This site on acetolactate synthase from Candidatus Cloacimonadota mixes two kinds of chemistry. A helix and neighboring strands place acidic, basic and amide side chains among aliphatic ones, so an antibody Fv must cover nonpolar surface without stranding polar groups.

Target sequence: MVYKIVLVKIDQRSTEATKVQGILTKYGCNIRVRLGLHEVSNEFCANDGLLVLEVQGEQNILENMISELNALEYVQVRLIEM

Starting Fv: VH: QVQLVQSGAEVKKPGASVKVSCETSGYNIALFYMSWVRQAPGHGLEWMGWIYPAKGKINYAQKLQGRVTMTTDTSTSTAYMELRSLRSDDTAVYYCARFTVVTDALDYWGQGTLVTVSS VL: DIQMTQSPSSVSASVGDRVTITCRASQGISNYLAWFQHKPGKAPKLLIYAASRLQSGVPSRFSGSGSGTDFTLTISSLQPEDFATYYCQQSYSDSWTFGQGTRLEIK

Folding the sequences together gives this model.
């Protein structure tokens, strides 16, 4: 069994949080697990963070999801297979 | 299925310009990098540049800076590479190729377009 | 730009041989290294990405290794269809430079 992990790094300069959530909703059936990491001292107004997504589905669908996320300003995405 | 289909071979005189097209299907051209690569006879592959329509970003090889323009038309899913002030050493096969951040590699390639520059 | 230097420039080998081609980057590129096969009259074909990952549809006799600056492509048992020129390419920087190529000739 191969786990597919998508790391979504959101830079502090990003204003794209609503678009990120929209993309995650669009691909909701492809996301098995979602974990958000941010500093404890950040209230809910922090612009930076790391999302860890375990994903599933056809390769072309996952490519589209990753490419949509990576197209956002100050958002960087990486796929890791384990 | 992803396809990249390029325009046909061209014969040009020195000093002219050429514009090669790369029509894509099977994916959203706006969300992926497109790169252009050429190979002159007897030489290796030479990276020419890339365009990333989603972020409006372009990067050209230093050697070609000032002579090359890369564009996309998302309404027709087509990428273009224009090379100006042609000289005989621009004779080459020109390729378009898609880059994906999933692999960080050029995974799909066009069939190539031969551009011959001769007087 | 990051220079990519391949070795050897050409190699002559027989069917069934193990062939190793190396690629050296002028600075660290982590695992942002791909290998391509290029045959006359055809588009280049992606073989290996992320230094060691086999592209879908590529025979398992192809393998890649390395990280940082030193990388290798290995063909474990050379087949007649493997006659081609092989290129490495880095995508670590914004300038996606290729190595100069290694021509593989079948004896």
């Amino acid at each position: 069994m191969v786990y597919k992990i998508v790391l979504v790094k959101i830079d502090q300069r990003s204003t794209e949080a609503t678009k990120v959530q929209g993309i995650l909703t669009k691909y909701g059936c492809n996301i098995r697990v979602r974990l958000g990491l941010h500093e404890v001292s950040n209230e809910f107004c922090a612009n930076d963070g790391l999302l860890v997504l375990e994903v599933q589905g056809e390769q072309n669908i996952l490519e589209n999801m990753i490419s949509e996320l990576n197209a956002l300003e100050y958002v960087q995405v990486r796929l890791i297979e384990m | 299925q992803v396809q990249l289909v390029q325009s046909g071979a061209e014969v040009k005189k020195p000093g002219a310009s050429v514009k090669v097209s790369c029509e894509t299907s099977g994916y959203n051209i706006a969300l992926f990098y497109m790169s252009w690569v050429r190979q002159a006879p007897g030489h290796g592959l030479e990276w020419m540049g890339w365009i990333y329509p989603a972020k409006g970003k372009i990067n050209y090889a230093q050697k070609l800076q000032g002579r090359v323009t890369m564009t996309t038309d998302t309404s027709t899913s087509t990428a273009y590479m224009e090379l100006r002030s042609l000289r005989s050493d621009d004779t080459a096969v020109y390729y378009c190729a898609r880059f994906t951040v999933v692999t960080d590699a050029l995974d799909y390639w066009g069939q190539g377009t031969l551009v011959t520059v001769s007087s | 730009d990051i220079q990519m230097t391949q070795s050897p420039s050409s190699v002559s080998a027989s069917v069934g041989d193990r062939v190793t081609i190396t690629c050296r980057a002028s600075q660290g590129i982590s695992n942002y290294l791909a290998w391509f096969q290029h045959k006359p009259g055809k588009a280049p074909k992606l073989l290996i990405y992320a230094a060691s990952r086999l592209q879908s549809g590529v025979p398992s006799r192809f393998s890649g290794s390395g990280s940082g600056t030193d990388f290798t492509l290995t063909i474990s048992s050379l087949q007649p269809e493997d006659f081609a020129t092989y290129y490495c390419q880095q995508s670590y920087s914004d300038s996606w430079t290729f190595g100069q190529g290694t021509r593989l000739e079948i004896k």

All structures and outcomes here come from computation, and none has been measured. Numbering is sequential along each chain.

## Round 1: V101L and D104Y

Heavy-chain V101L with D104Y is evaluated for its effect on binding, and the prediction is favorable. In CDR-H3, the longer Leu101 keeps valine's contact with target Asn70 and reaches the nonpolar Ile66. Tyr104 grazes target Val77, Arg78 and Leu79, where aspartate had no stable partner. Added nonpolar coverage may explain the gain, and both changes carry forward.

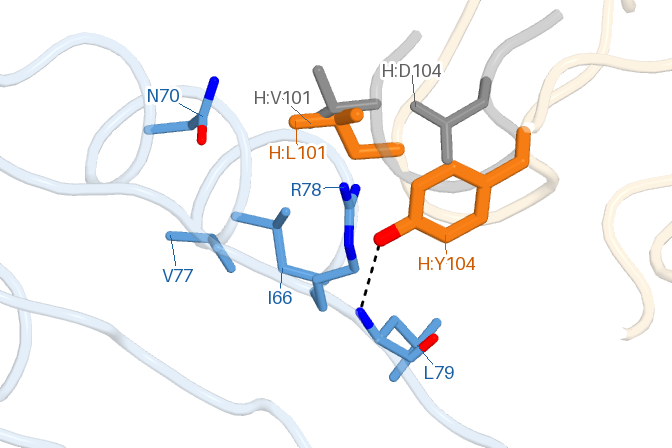
Heavy-chain V101L and D104Y near target Ile66, Asn70 and Leu79, with old side chains gray, new ones orange and target residues blue. These views use one predicted model apiece and draw its polar contacts as dashes; the text goes by what most predictions agree on, which may be fewer bonds.

## Round 2: I58T, T100S and D107A

Relative to the running best, heavy-chain I58T, T100S and D107A make a better predicted binder. Ser100 hydrogen-bonds to target Glu63, which threonine only brushed, and Ala107 removes a negative charge near that same carboxylate. Position 58 stays off the interface. Better accommodation of the glutamate is a plausible cause, and all three changes are kept.

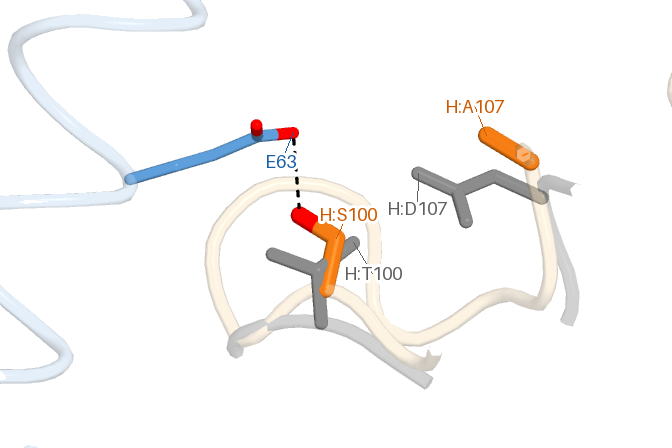
Heavy-chain T100S and D107A near target Glu63.

## Round 3: L101V and Y104F

The heavy-chain L101V/Y104F variant is predicted to bind less avidly than the running best. Valine keeps target Ile66 but loses Asn70. Heavy-chain Tyr104 by now hydrogen-bonds to the backbone of target Leu79, which phenylalanine, lacking the hydroxyl, cannot do. Either loss could be responsible, and neither change is kept.

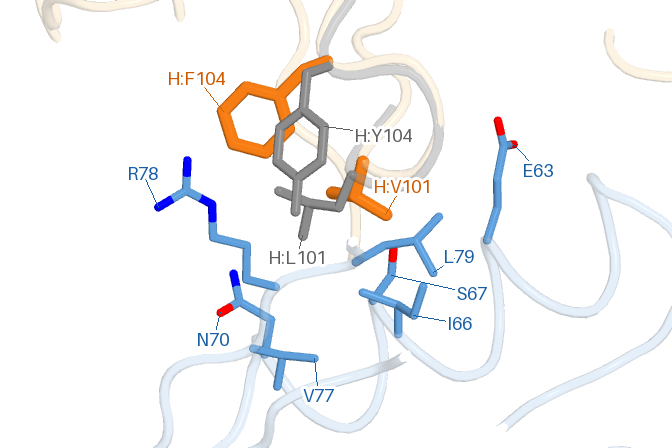
Heavy-chain L101V and Y104F near target Ile66, Asn70 and Leu79.

## Round 4: F32L and Y49S

For heavy-chain F32L with light-chain Y49S, the computed effect on binding is neutral. Leucine in CDR-H1 rests against target Glu63 and Ser67 as phenylalanine did, suggesting that the ring is dispensable. The framework serine gives up only marginal contact with target Gln59 and Glu81. The running best stands.

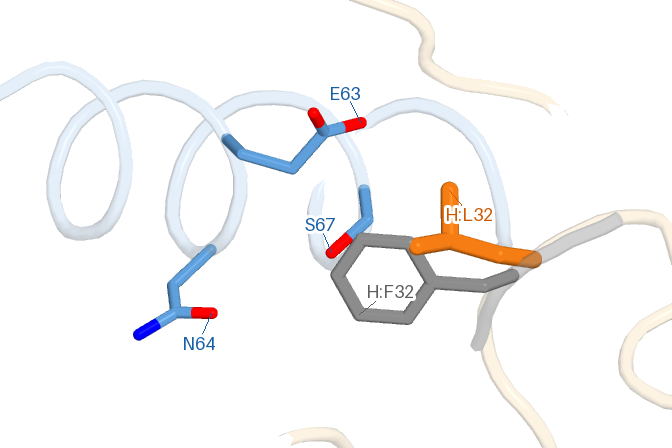
Heavy-chain F32L near target Glu63, Asn64 and Ser67.

## Round 5: L31G and F32Y

Heavy-chain L31G and F32Y make a binder predicted to match the running best. Gly31 trades leucine's light touch on the helix for a backbone hydrogen bond to target Ser67. Tyr32 preserves phenylalanine's packing and adds hydrogen bonds to target Asn64 and the Glu63 backbone. These bonds may only repay the cost of displacing water, and the pair is dropped.

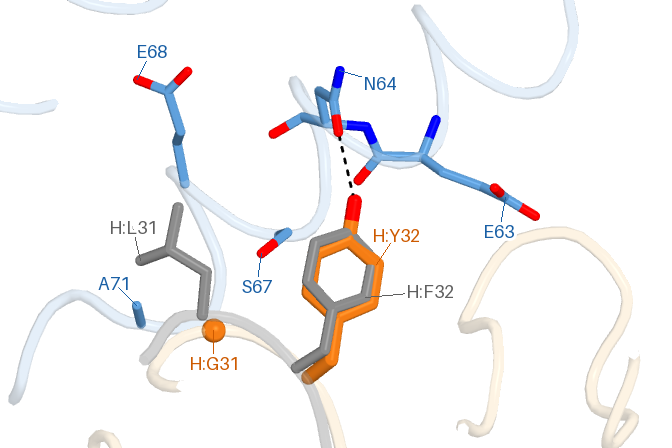
Heavy-chain L31G and F32Y near target Glu63, Asn64 and Ser67.

## Round 6: Y52S and Q55K

The variant with heavy-chain Y52S and light-chain Q55K is expected to bind far less avidly than the running best. In CDR-H2, the short serine loses tyrosine's hydrogen bond to target Asn70, while the light-chain change removes a faint contact with target Gln59. The tyrosine seems the greater loss, although it is not tested alone. Both changes are discarded.

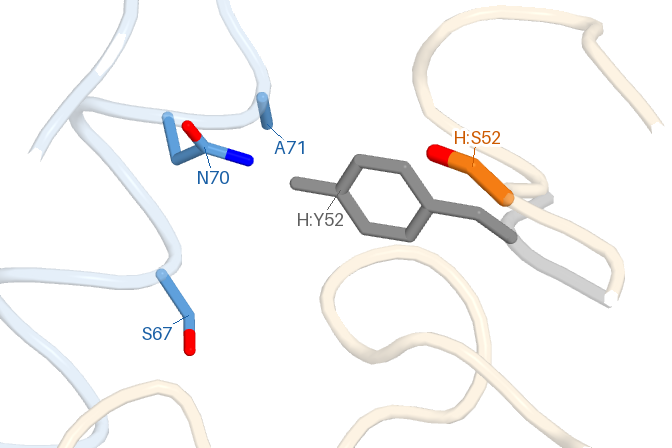
Heavy-chain Y52S near target Ser67, Asn70 and Ala71.

## Round 7: F32K and R53I

Heavy-chain F32K with light-chain R53I is evaluated, and the prediction is unfavorable. Lys32 replaces phenylalanine's packing against target Glu63 with a salt bridge and hydrogen-bonds to Ser67. In CDR-L2, however, isoleucine forfeits arginine's salt bridge to target Glu81 and its contact with Val2. The new ion pair apparently fails to cover the losses, and the running best stands.

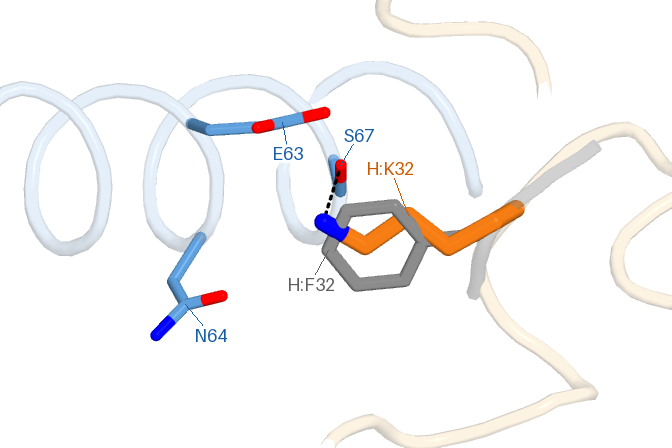
Heavy-chain F32K near target Glu63, Asn64 and Ser67.

## Round 8: L31M and Y33D

Relative to the running best, heavy-chain L31M and Y33D make a much poorer predicted binder. Methionine skims target Ser67, Glu68 and Ala71 as leucine did, and position 33 has no lasting contact before or after. Heavy-chain Tyr104 loses its bond to the target backbone, but the contacts do not explain so large a drop. Neither change is kept.

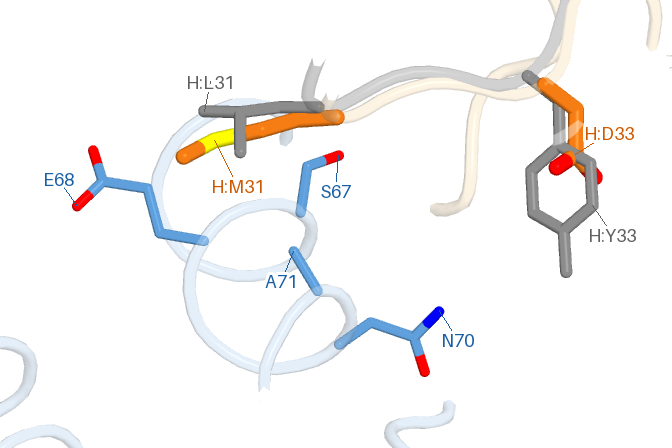
Heavy-chain L31M and Y33D near target Ser67, Glu68, Asn70 and Ala71.

## Round 9: L31I and V102Y

The heavy-chain L31I/V102Y variant is predicted to bind more avidly than the running best. Ile31 settles against target Ser67, Glu68 and Ala71, which leucine only skimmed. Where valine met target Leu62 and Glu63, Tyr102 also covers Lys4, Gln59, Ile66 and Leu79. Its broad ring appears well suited to spanning helix and strands. Both changes carry forward.

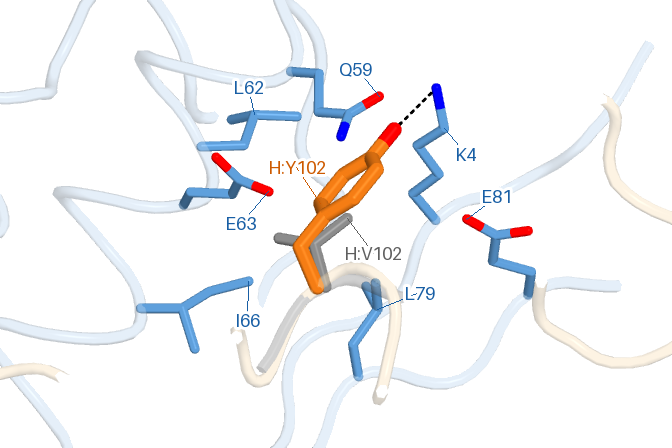
Heavy-chain V102Y near target Lys4, Gln59, Leu62, Glu63, Ile66 and Leu79.

## Round 10: K55L and Y102Q

For heavy-chain K55L with Y102Q, the computed effect on binding is strongly unfavorable. Lys55 in CDR-H2 donates hydrogen bonds to the backbone of target Asn70 and Val75, whereas leucine has no side-chain donor and lies against Glu73. Gln102 retains only target Gln59 and Leu79 from tyrosine's footprint. Both losses probably contribute, and the pair is discarded.

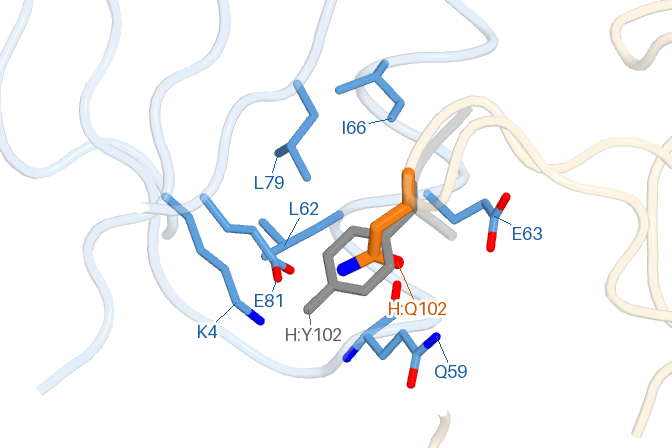
Heavy-chain Y102Q near target Gln59, Leu62, Ile66 and Leu79.

## Round 11: F32Y and T103Q

Heavy-chain F32Y and T103Q make a binder predicted to be equivalent to the running best. Tyr32 again adds a hydrogen bond to target Asn64, and position 103 remains peripheral, near target Gln59. Weakened CDR-H3 contacts with target Glu63, Ile66 and Leu79 may offset any gain. Neither change is adopted.

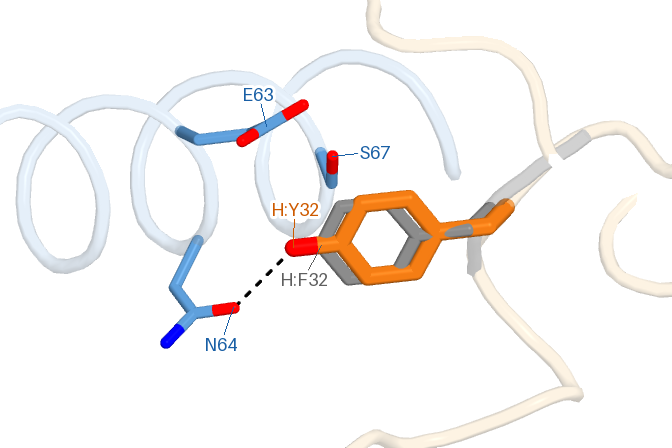
Heavy-chain F32Y near target Glu63, Asn64 and Ser67.

## Round 12: Y52A and Y32H

The variant with heavy-chain Y52A and light-chain Y32H is expected to bind less avidly than the running best. Alanine cannot reproduce tyrosine's hydrogen bonds to target Asn70 and the Ala71 backbone. Histidine in CDR-L1 loses a glancing contact with target Arg78. The result again suggests a role for heavy-chain Tyr52, and both changes are dropped.

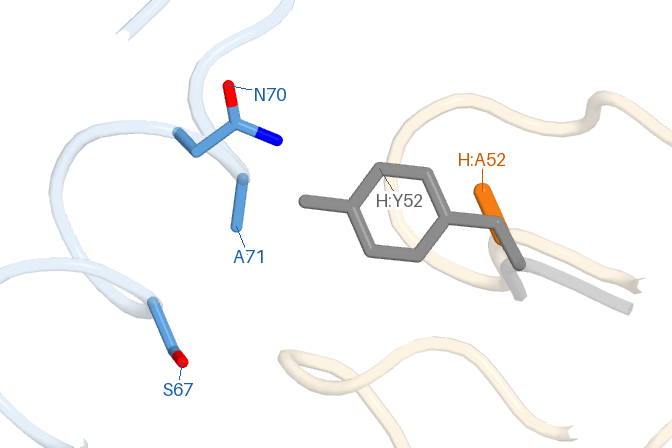
Heavy-chain Y52A near target Ser67, Asn70 and Ala71.

## Round 13: I31N, P53A and Y102V

Heavy-chain I31N, P53A and Y102V are evaluated together, and the prediction is unfavorable. Asn31 loses isoleucine's contact with target Glu68, and Val102 no longer reaches target Lys4, Gln59 or Ile66. Position 53 has no stable partner in either form. Reduced packing is the likely cost, and the running best stands.

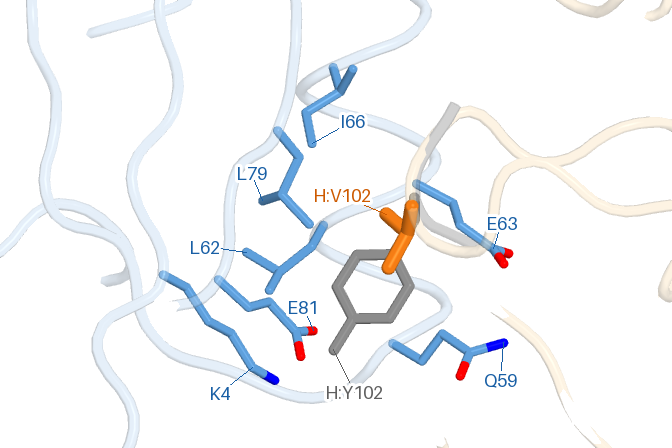
Heavy-chain Y102V near target Lys4, Gln59, Leu62, Ile66 and Leu79.

## Round 14: S100Y and Y104N

Relative to the running best, heavy-chain S100Y and Y104N make an equivalent predicted binder. Tyr100 lies against target Gln59 and Glu63 and hydrogen-bonds to Asn60 instead of Glu63. Asn104 loses tyrosine's bond to target Leu79. Target Glu63 gains hydrogen bonds from the CDR-H3 backbone but loses its salt bridge with heavy-chain Arg98. These exchanges seem to cancel, and the pair is not kept.

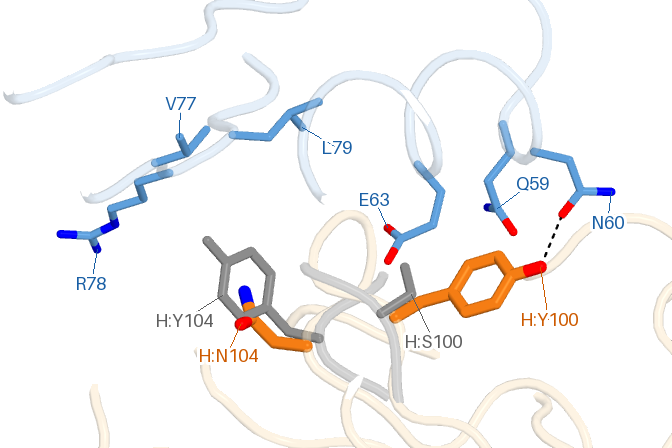
Heavy-chain S100Y and Y104N near target Gln59, Asn60, Glu63 and Leu79.

## Round 15: A54L and Y102K

The heavy-chain A54L/Y102K variant is predicted to bind far less avidly than the running best. Beforehand, Ala54 sits against target Ala71 and Tyr102 spans helix and strands. The variant cannot be placed reliably on the target, so its contacts are unknown. Crowding by leucine and repulsion from target Lys4 are only conjectures. Both changes are discarded.

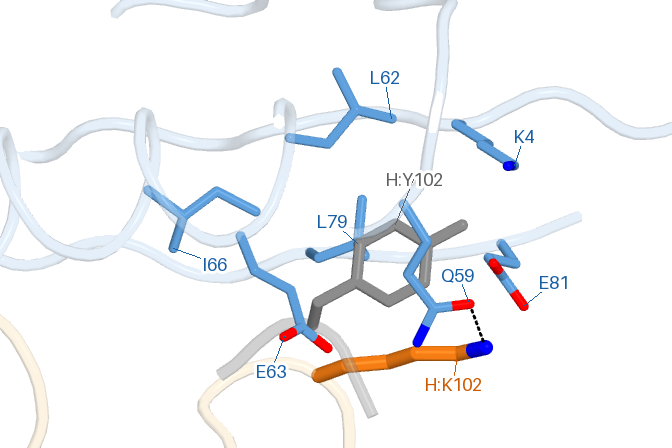
Heavy-chain Y102K with target Lys4, Leu62, Ile66 and Leu79.

## Round 16: Y52G and R53Q

For heavy-chain Y52G with light-chain R53Q, the computed effect on binding is unfavorable. Glycine removes tyrosine's hydrogen bonds to target Asn70 and Ala71, and heavy-chain Ala54 and Lys55 also lose contact with that alanine. Uncharged glutamine gives up arginine's contacts with target Val2 and Glu81. Either change could account for the decline, and neither is kept.

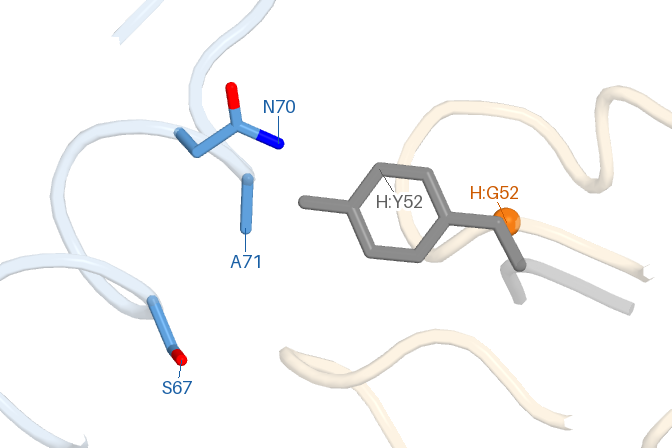
Heavy-chain Y52G near target Ser67, Asn70 and Ala71.

## Round 17: L101I, Y102N and Y32G

Relative to the running best, heavy-chain L101I and Y102N with light-chain Y32G make a much poorer predicted binder. Ile101 preserves leucine's contacts with target Ile66 and Asn70, and glycine loses only a slight touch on target Arg78. The small, polar Asn102 retains target Glu63 alone, making loss of that ring the likeliest cause. All three changes are dropped.

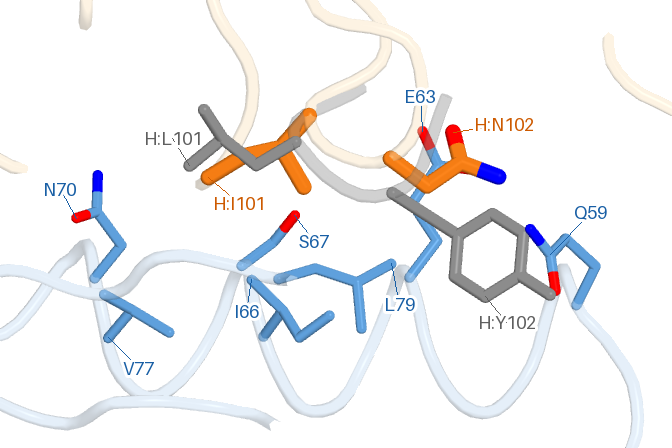
Heavy-chain L101I and Y102N near target Glu63, Ile66, Asn70 and Leu79.

## Final design and site preferences

The best design is that of round 9, which is predicted to bind far better than the start through a confidently modelled interface. It carries heavy-chain L31I, I58T, T100S, V101L, V102Y, D104Y and D107A.

Final Fv: VH: QVQLVQSGAEVKKPGASVKVSCETSGYNIAIFYMSWVRQAPGHGLEWMGWIYPAKGKTNYAQKLQGRVTMTTDTSTSTAYMELRSLRSDDTAVYYCARFSLYTYALAYWGQGTLVTVSS VL: DIQMTQSPSSVSASVGDRVTITCRASQGISNYLAWFQHKPGKAPKLLIYAASRLQSGVPSRFSGSGSGTDFTLTISSLQPEDFATYYCQQSYSDSWTFGQGTRLEIK

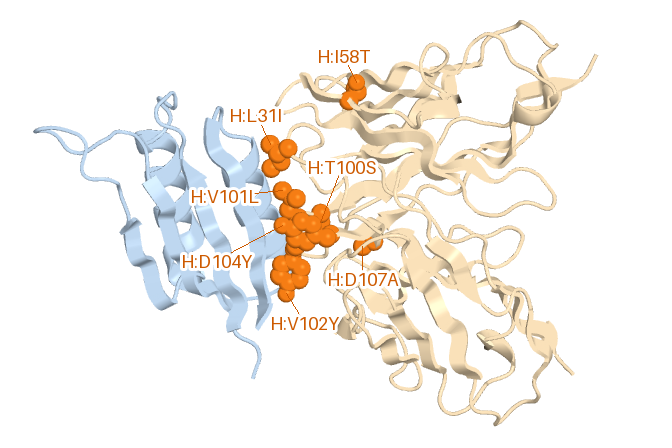
The final complex, with the target pale blue, the binder pale orange and side chains that differ from the start as orange spheres.

Because every round combines changes, preferences at single positions are inferences. In heavy-chain CDR-H3, the predictions favor a large aromatic at 102 across target Leu62, Ile66 and Leu79, a leucine-sized side chain at 101, and a tyrosine at 104 that reaches the strand backbone. Around target Glu63, they favor partners such as heavy-chain Arg98 and Ser100, with an uncharged residue at 107.

Toward the end of the target helix, the favored arrangement uses heavy-chain Ile31 and Ala54 for nonpolar packing, and Tyr52 and Lys55 as hydrogen-bond donors. Light-chain Arg53 supplies a positive charge for target Glu81. Heavy-chain position 32 appears to accept phenylalanine, leucine or tyrosine, with no evident reward for extra hydrogen bonds.

The predictions disfavor variants that shrink heavy-chain Tyr52, put a smaller or charged residue in place of heavy-chain Tyr102, introduce aspartate at heavy-chain position 33, or remove the basic side chain of heavy-chain Lys55 or light-chain Arg53.